The binder covers a patch of the ribosomal protein S18 acetylase RimI-like enzyme from Methylobacteriaceae made up of the N-terminal segment, a strand turn and a nearby stretch of helix and loop. All structures and binding effects here are predictions, and nothing was measured.

Target: MTTNTVSLRRARAADAAGLSAVFDAAWREAYQGIIPGIALERFLARRGPETWRSMIGGGRGLAVIAFGEQVAGYAAYGQVRDRTMRADGEIDELYIAPEFQGLGLGTRLFRAVRNDLIDRGLNRIGVWALADNPRARGFYEGLGGVAGPESVERVSGICLPKIGYLFA

Starting binder, 70 residues: NDEIVDDIMRRAGGELEAKFTKKEKAEYKKRFLDHLKNLGITDYKDPEDQKKMFKIAKHAAKQVEARRNR

The two are predicted to dock like this:
Amino acid sequence: MTTNTVSLRRARAADAAGLSAVFDAAWREAYQGIIPGIALERFLARRGPETWRSMIGGGRGLAVIAFGEQVAGYAAYGQVRDRTMRADGEIDELYIAPEFQGLGLGTRLFRAVRNDLIDRGLNRIGVWALADNPRARGFYEGLGGVAGPESVERVSGICLPKIGYLFA
Amino acid sequence: NDEIVDDIMRRAGGELEAKFTKKEKAEYKKRFLDHLKNLGITDYKDPEDQKKMFKIAKHAAKQVEARRNR
């Protein structure tokens, strides 16, 4: 029986450990040199397996991209929460674990999530990226996102500037 | 193109590949080639694609190892 190399699906309870591992790895990579390590560790500790199970059971979209049987990345998304974004839909988080980066999985995940948001009637889509994260900014710019709104992200009491990327 | 495939698999698999049985090496190659096909990688001589192939081979080797441990 042939199994797809890459699959996209809704998160399931069984994914909680894989999601936690992706989150931990991707956030350590993304925030390296941006926030103090103790603040990062506090934030990571708040999002243990029980938090992930709650998110999976919650009302917002939580998509998984898998490589074979392994969770390689995820995105959290739904109706806009931050009206500064000036959009209908919002991607809260989109992360690919470092060992799976460079294989086009982030683009596939983004496009699937955007399609789901459009199917739900949320046509204008925004994504926040930290101002000090050039990799994330370049990713969204390369997908055609236009920088506009600005806001602040709070991570364990540290305020970090962020830029909103809009997709029509 | 078998020579490029075998070289990448050996380098990417490292200690895992060195310990594979004959059957496990065959599974490793099958998984690797299936992944390449599914990801649309057809030009094995393209240097940018070889970087991707190396990563894919590493994952294929880990998948074979994980099956052995089940």

Each step mutates the reference, the best binder so far, and is compared with it.

The first step puts methionine in place of both Arg31 and His35 in helix 3. Arg31 has no steady contact, while His35 hydrogen-bonds to target Thr5 and rests on it and Phe67. Predicted affinity rises sharply, and this becomes the reference. Both methionines touch target Asn4, Met35 keeps Thr5 and Phe67, and binder Asp34 gains a hydrogen bond to Asn4. Flexible nonpolar chains may fit this segment better, though neither mutation is tested alone.

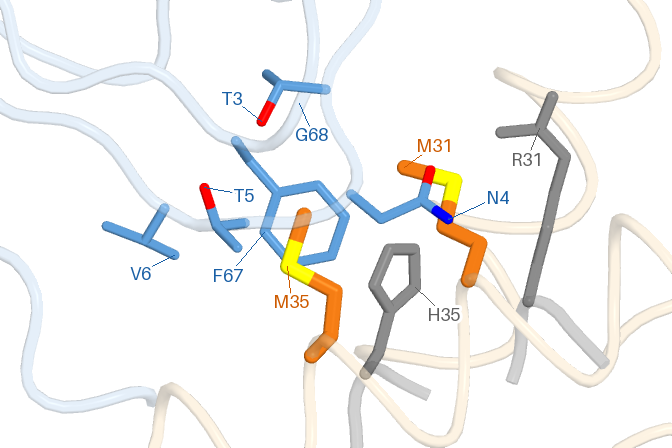
Methionines at 31 and 35 by target Asn4, Thr5 and Phe67, with old side chains gray, new ones orange and target residues blue. Only one of the repeated predictions is pictured each time, with dashes for its possible hydrogen bonds; the discussion ignores those that don't recur across predictions.

Next comes leucine in place of His59, a helix 4 residue that lies against target Phe67, Glu99 and Phe100 and hydrogen-bonds to the Glu99 backbone. The predicted effect is strongly negative. Leucine keeps all three neighbors but cannot make the bond, and binder Ile56 loses target Phe67. In these surroundings, apparently, nothing compensates.

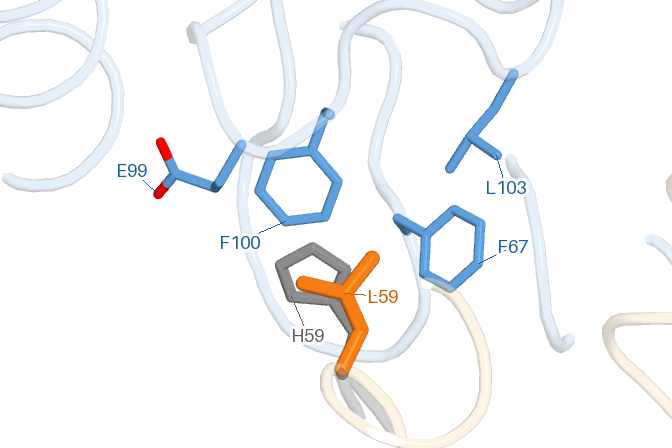
Leucine in place of His59, near target Phe67, Glu99 and Phe100.

Leucine then goes in place of Asp6, in helix 1, which has no lasting contact with the target. Predicted affinity falls. Leucine makes none either, so the interface offers no explanation.

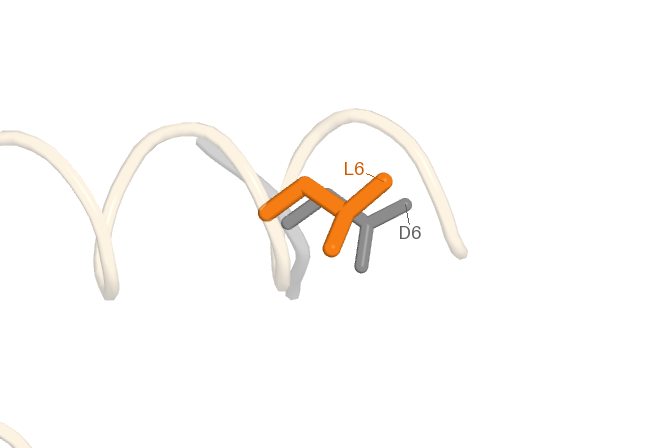
Leucine in place of Asp6, with no target residue close enough to draw.

The fourth step pairs serine in place of Lys45, a loop residue off the interface, with leucine in place of His59, on target Phe67, Glu99 and Phe100. The variant is expected to be a much weaker binder. Ser45 touches nothing, the bond to Glu99 disappears again, and binder Asp34 and Met35 lose target Asn4. Leu59 could account for this, as it does similar damage alone.

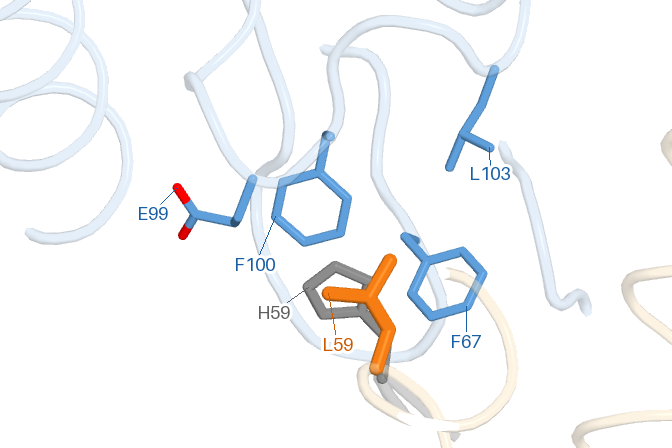
Leucine in place of His59, beside target Phe67, Glu99, Phe100 and Leu103.

Threonine in place of Asp34 comes with phenylalanine in place of Asn38. Asp34 hydrogen-bonds to target Asn4; Asn38 touches Thr5 and bonds to the Val6 backbone and Arg108. Predicted affinity falls steeply. Phe38 reaches target Val6, Ile65, Leu105 and Arg108, but the Val6 bond goes, and Thr34 and both methionines sit away from Asn4. The added nonpolar contact seems a poor trade for those polar anchors.

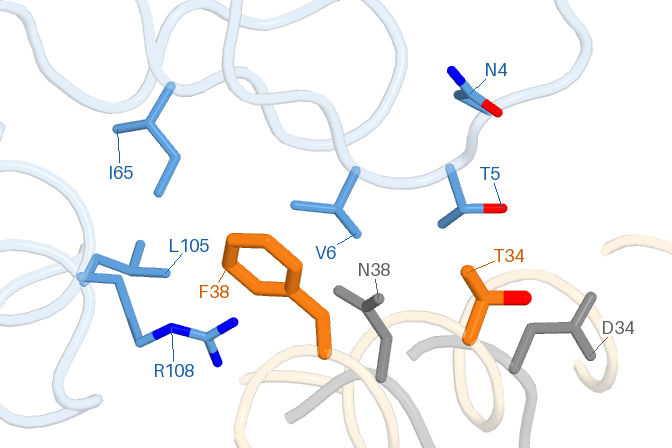
Thr34 and Phe38 among target Asn4, Thr5, Val6 and Arg108.

The sixth step places histidine in place of Lys52, which leans on target Leu103 from helix 4. The predicted effect is strongly negative, and no reliable binding pose emerges. Lysine's long aliphatic stem may cover the leucine in a way a short ring cannot.

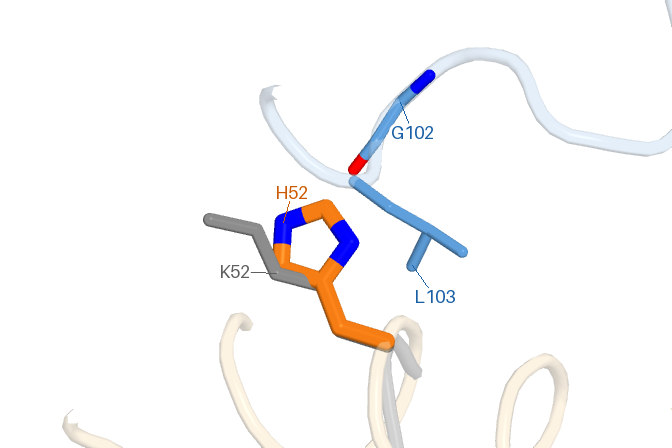
Histidine in place of Lys52, overlaid on the earlier pose by target Gly102 and Leu103.

Now isoleucine goes in place of His59 and valine in place of Ala60. His59 has its bond to target Glu99 and its contacts with Phe67 and Phe100, while Ala60 only grazes Phe67. Predicted affinity rises, and the pair joins the reference. Ile59 leaves Glu99 but keeps both phenylalanines, and Val60 settles against Phe67. Fuller nonpolar cover of that ring plausibly outweighs the missing bond.

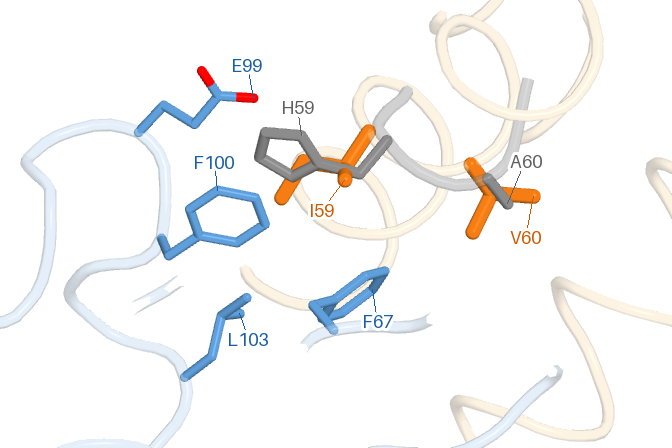
Ile59 and Val60 next to target Phe67 and Phe100.

Phenylalanine is tried in place of Lys30, a helix 3 residue that just brushes target Asn4. The result is expected to be a weaker binder. The ring finds no steady partner, and binder Asp34 loses its hold on Asn4, which may be the cost.

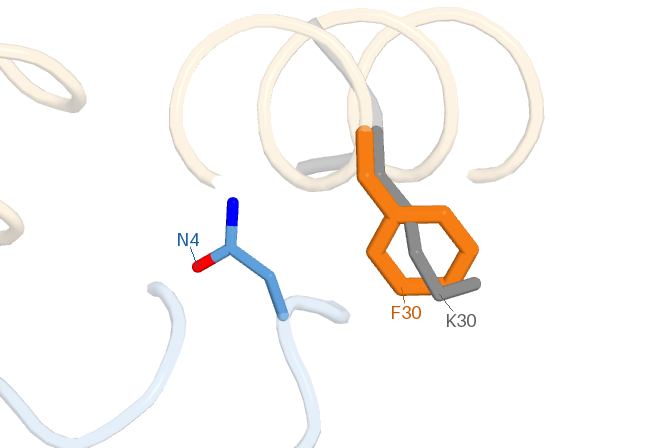
Phenylalanine in place of Lys30, near target Asn4.

The ninth step has isoleucine in place of Met35, which touches target Asn4, Thr5 and Phe67, and proline in place of Leu39, which touches Val6. Predicted affinity falls a long way, and the pose becomes uncertain. Proline could disrupt helix 3, and branched isoleucine may fit poorly; their effects cannot be separated.

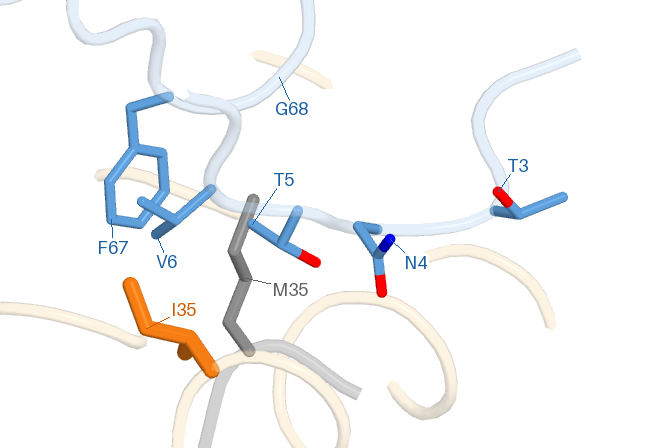
Isoleucine in place of Met35, by target Asn4, Thr5 and Phe67.

Arginine in place of Lys30, at the fringe of target Asn4, is combined with methionine in place of Lys55, which lies on Leu103 and hydrogen-bonds to the Gln101 backbone. The predicted effect is negative. Arg30 reaches target Met1 and Met55 keeps Leu103, but the Gln101 bond vanishes, as does the one from binder Asp34 to Asn4. Either loss could matter.

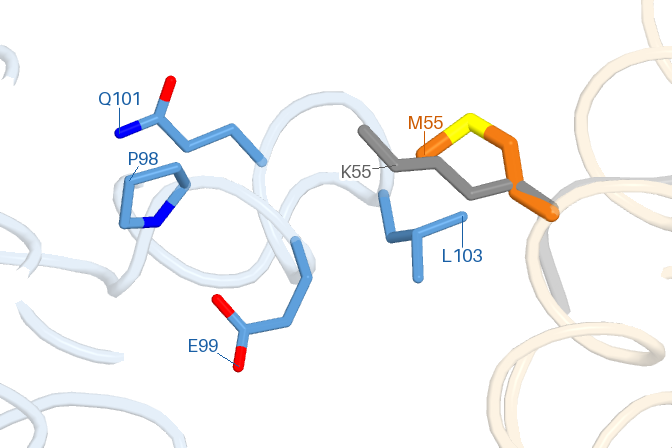
Methionine in place of Lys55, near target Gln101 and Leu103.

The following step sets methionine in place of Leu39 and asparagine in place of Arg67, which touch target Val6 and Thr2 respectively. Predicted affinity falls sharply. Met39 stays on Val6, but Asn67, probably too short, has no steady contact. Binder Asn38 also loses a bond to target Arg108, and Val60 leaves target Phe67. Either mutation may be responsible.

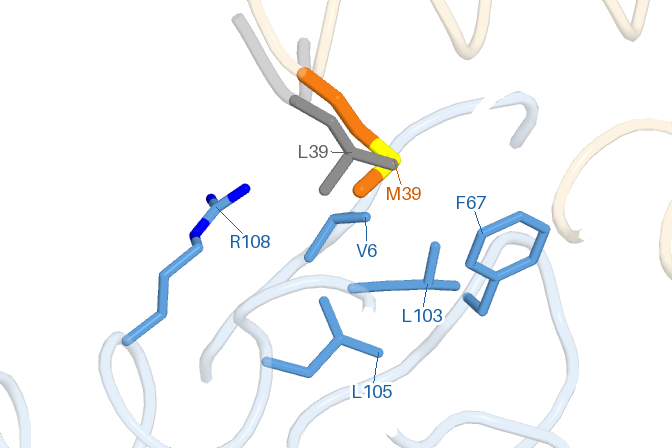
Methionine in place of Leu39, by target Val6, Leu105 and Arg108.

Lysine goes in place of Arg70, the binder's C-terminal residue, which forms a salt bridge with target Glu69. Predicted affinity is about unchanged, and the reference stays. Lysine holds no steady contact, suggesting that this bridge contributes little.

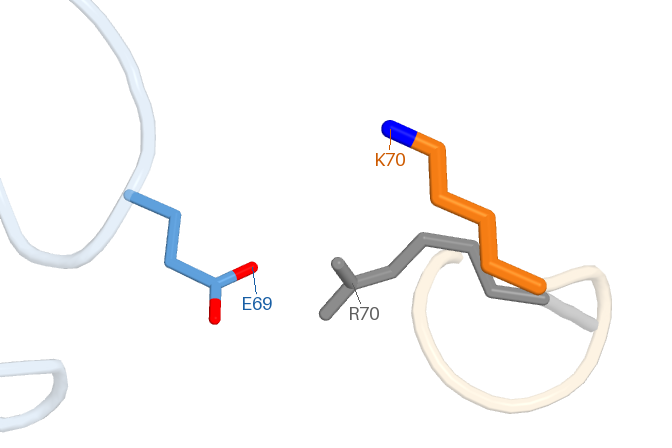
Lysine in place of Arg70, near target Glu69.

The thirteenth step puts leucine in place of Ile59, which rests on target Phe67 and Phe100. The variant is expected to be a stronger binder and becomes the reference. Leu59 adds target Glu99, binder Gln63 gains Phe67 and a bond to the Glu69 backbone, and binder Arg67 bonds to Asn4. This design differs from that of the second step only in having Val60, so leucine's predicted benefit depends on that neighbor, probably because they cover Phe67 together.

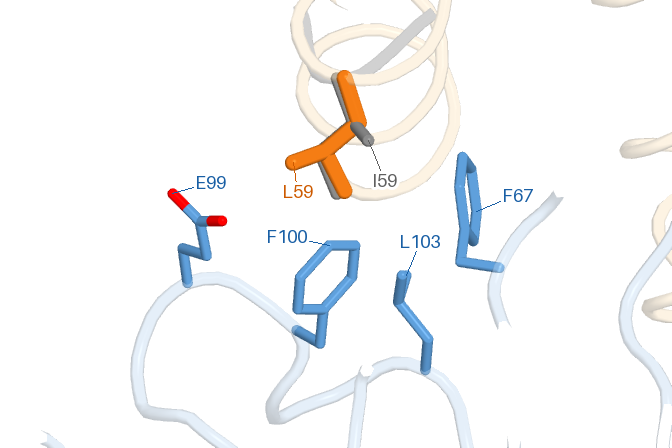
Leucine in place of Ile59, against target Phe67, Glu99 and Phe100.

Phenylalanine then stands in place of Met35, on target Asn4, Thr5 and Phe67. The predicted effect is strongly negative. The ring keeps those contacts and adds Gly68, but binder Asn38 loses its bonds to target Arg108 and Gln63 leaves Phe67. The rigid bulk may displace neighboring contacts.

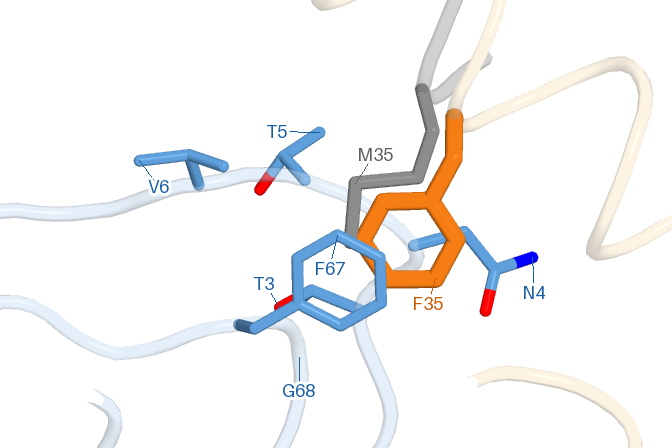
Phenylalanine in place of Met35, by target Thr5, Phe67 and Gly68.

Leucine in place of Met31 accompanies asparagine in place of Gln63. Met31 lies on target Asn4, and Gln63 touches Phe67 and bonds to the Phe67 and Glu69 backbones. Predicted affinity falls steeply. Asn63 keeps the bonds without the packing, Leu31 only skims Asn4 and Thr5, and binder Asp34 and Met35 lose Asn4. Both replacements may lack the reach.

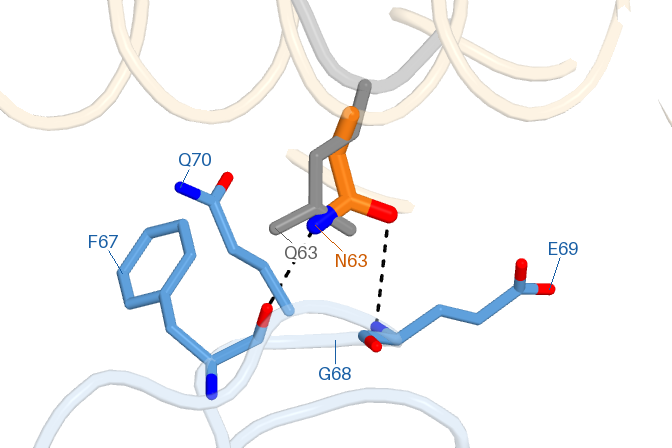
Asparagine in place of Gln63, near target Phe67 and Glu69.

Another step tries phenylalanine in place of Leu59, amid target Phe67, Glu99 and Phe100. A much weaker binder is expected, and the model finds no dependable pose. The six-membered ring is perhaps too large for this space.

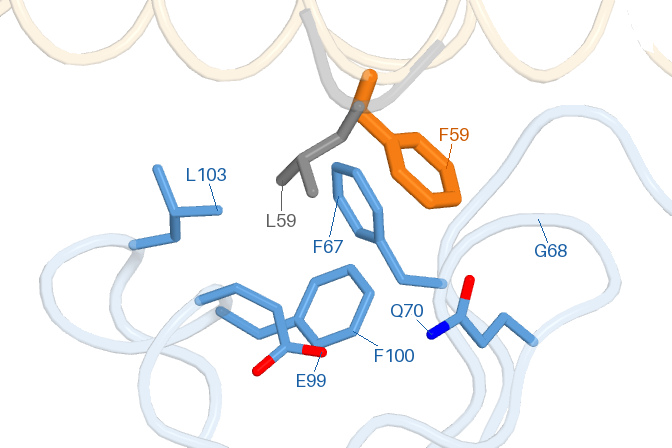
Phenylalanine in place of Leu59, among target Phe67, Glu99 and Phe100.

Phenylalanine in place of Met35, on target Asn4, Thr5 and Phe67, is now paired with aspartate in place of Asn38, which touches Thr5 and bonds to Val6 and Arg108. Predicted affinity falls, though less than with Phe35 alone. The ring again reaches Gly68, and binder Gln63 and Arg67 lose hydrogen bonds. Asp38 keeps the Val6 bond and forms a salt bridge with Arg108, which may partly offset the ring.

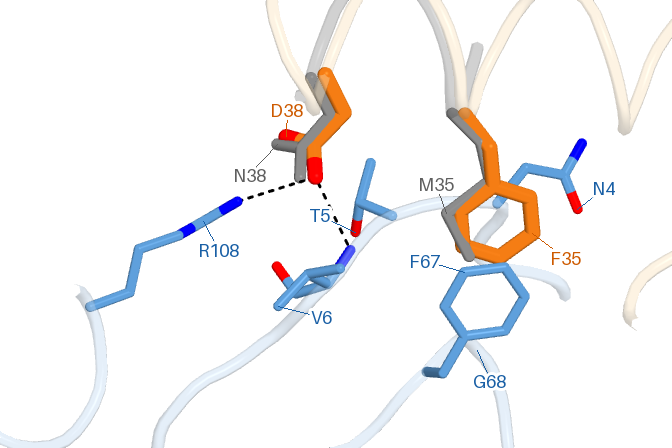
Phe35 and Asp38 by target Thr5, Val6, Phe67 and Arg108.

Tyrosine goes in place of Met35, on the same target Asn4, Thr5 and Phe67, with leucine in place of Arg70, the partner of Glu69. The predicted effect is negative. Tyr35 bonds to the target Gly68 backbone, but Leu70 touches nothing, and binder Asn38, Gln63 and Arg67 each lose a hydrogen bond. Aromatic bulk again seems to disturb its neighbors, though Leu70 may contribute.

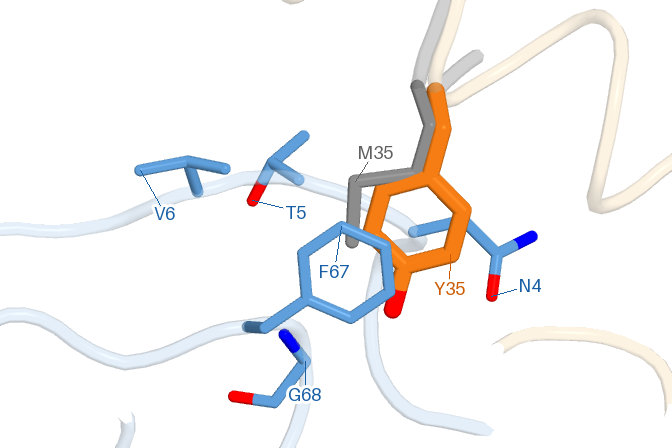
Tyrosine in place of Met35, near target Phe67 and Gly68.

The best design comes from the thirteenth step and carries Met31, Met35, Leu59 and Val60. Its interface is confidently modelled, and its predicted affinity is far above that of the start.

Final binder: NDEIVDDIMRRAGGELEAKFTKKEKAEYKKMFLDMLKNLGITDYKDPEDQKKMFKIAKLVAKQVEARRNR

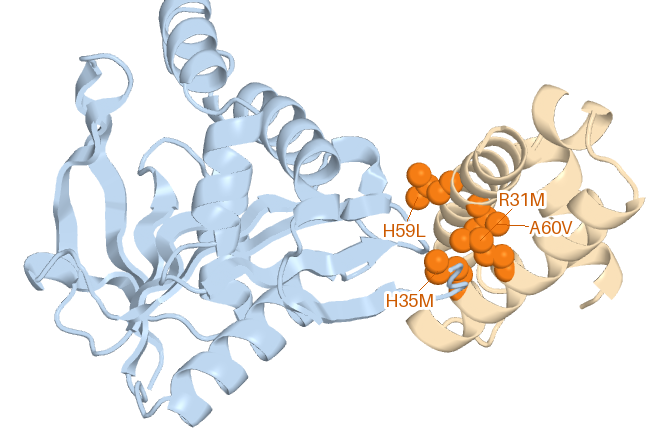
The final complex, with the target pale blue, the binder pale orange and side chains that differ from the start as orange spheres.

For this target, the predictions favor medium-sized nonpolar side chains around its Phe67 and Phe100: leucine at binder position 59 together with valine at 60. Along target Asn4 to Val6, they favor flexible methionines at 31 and 35, with Leu39 retained. Polar anchors surround this core: Asp34 to target Asn4, Asn38 to Val6 and Arg108, Lys55 to Gln101, and the long Gln63 and Arg67 to the Phe67–Glu69 turn and N-terminal segment. Lys52 and Ile56 cover target Leu103, while position 70 tolerates lysine. The predictions disfavor aromatic rings at 30 and 35, phenylalanine at 59, histidine at 52, leucine at 6, and Leu59 beside Ala60. On the less certain evidence of paired mutations, they also disfavor proline in helix 3 and shortening or removing the polar anchors.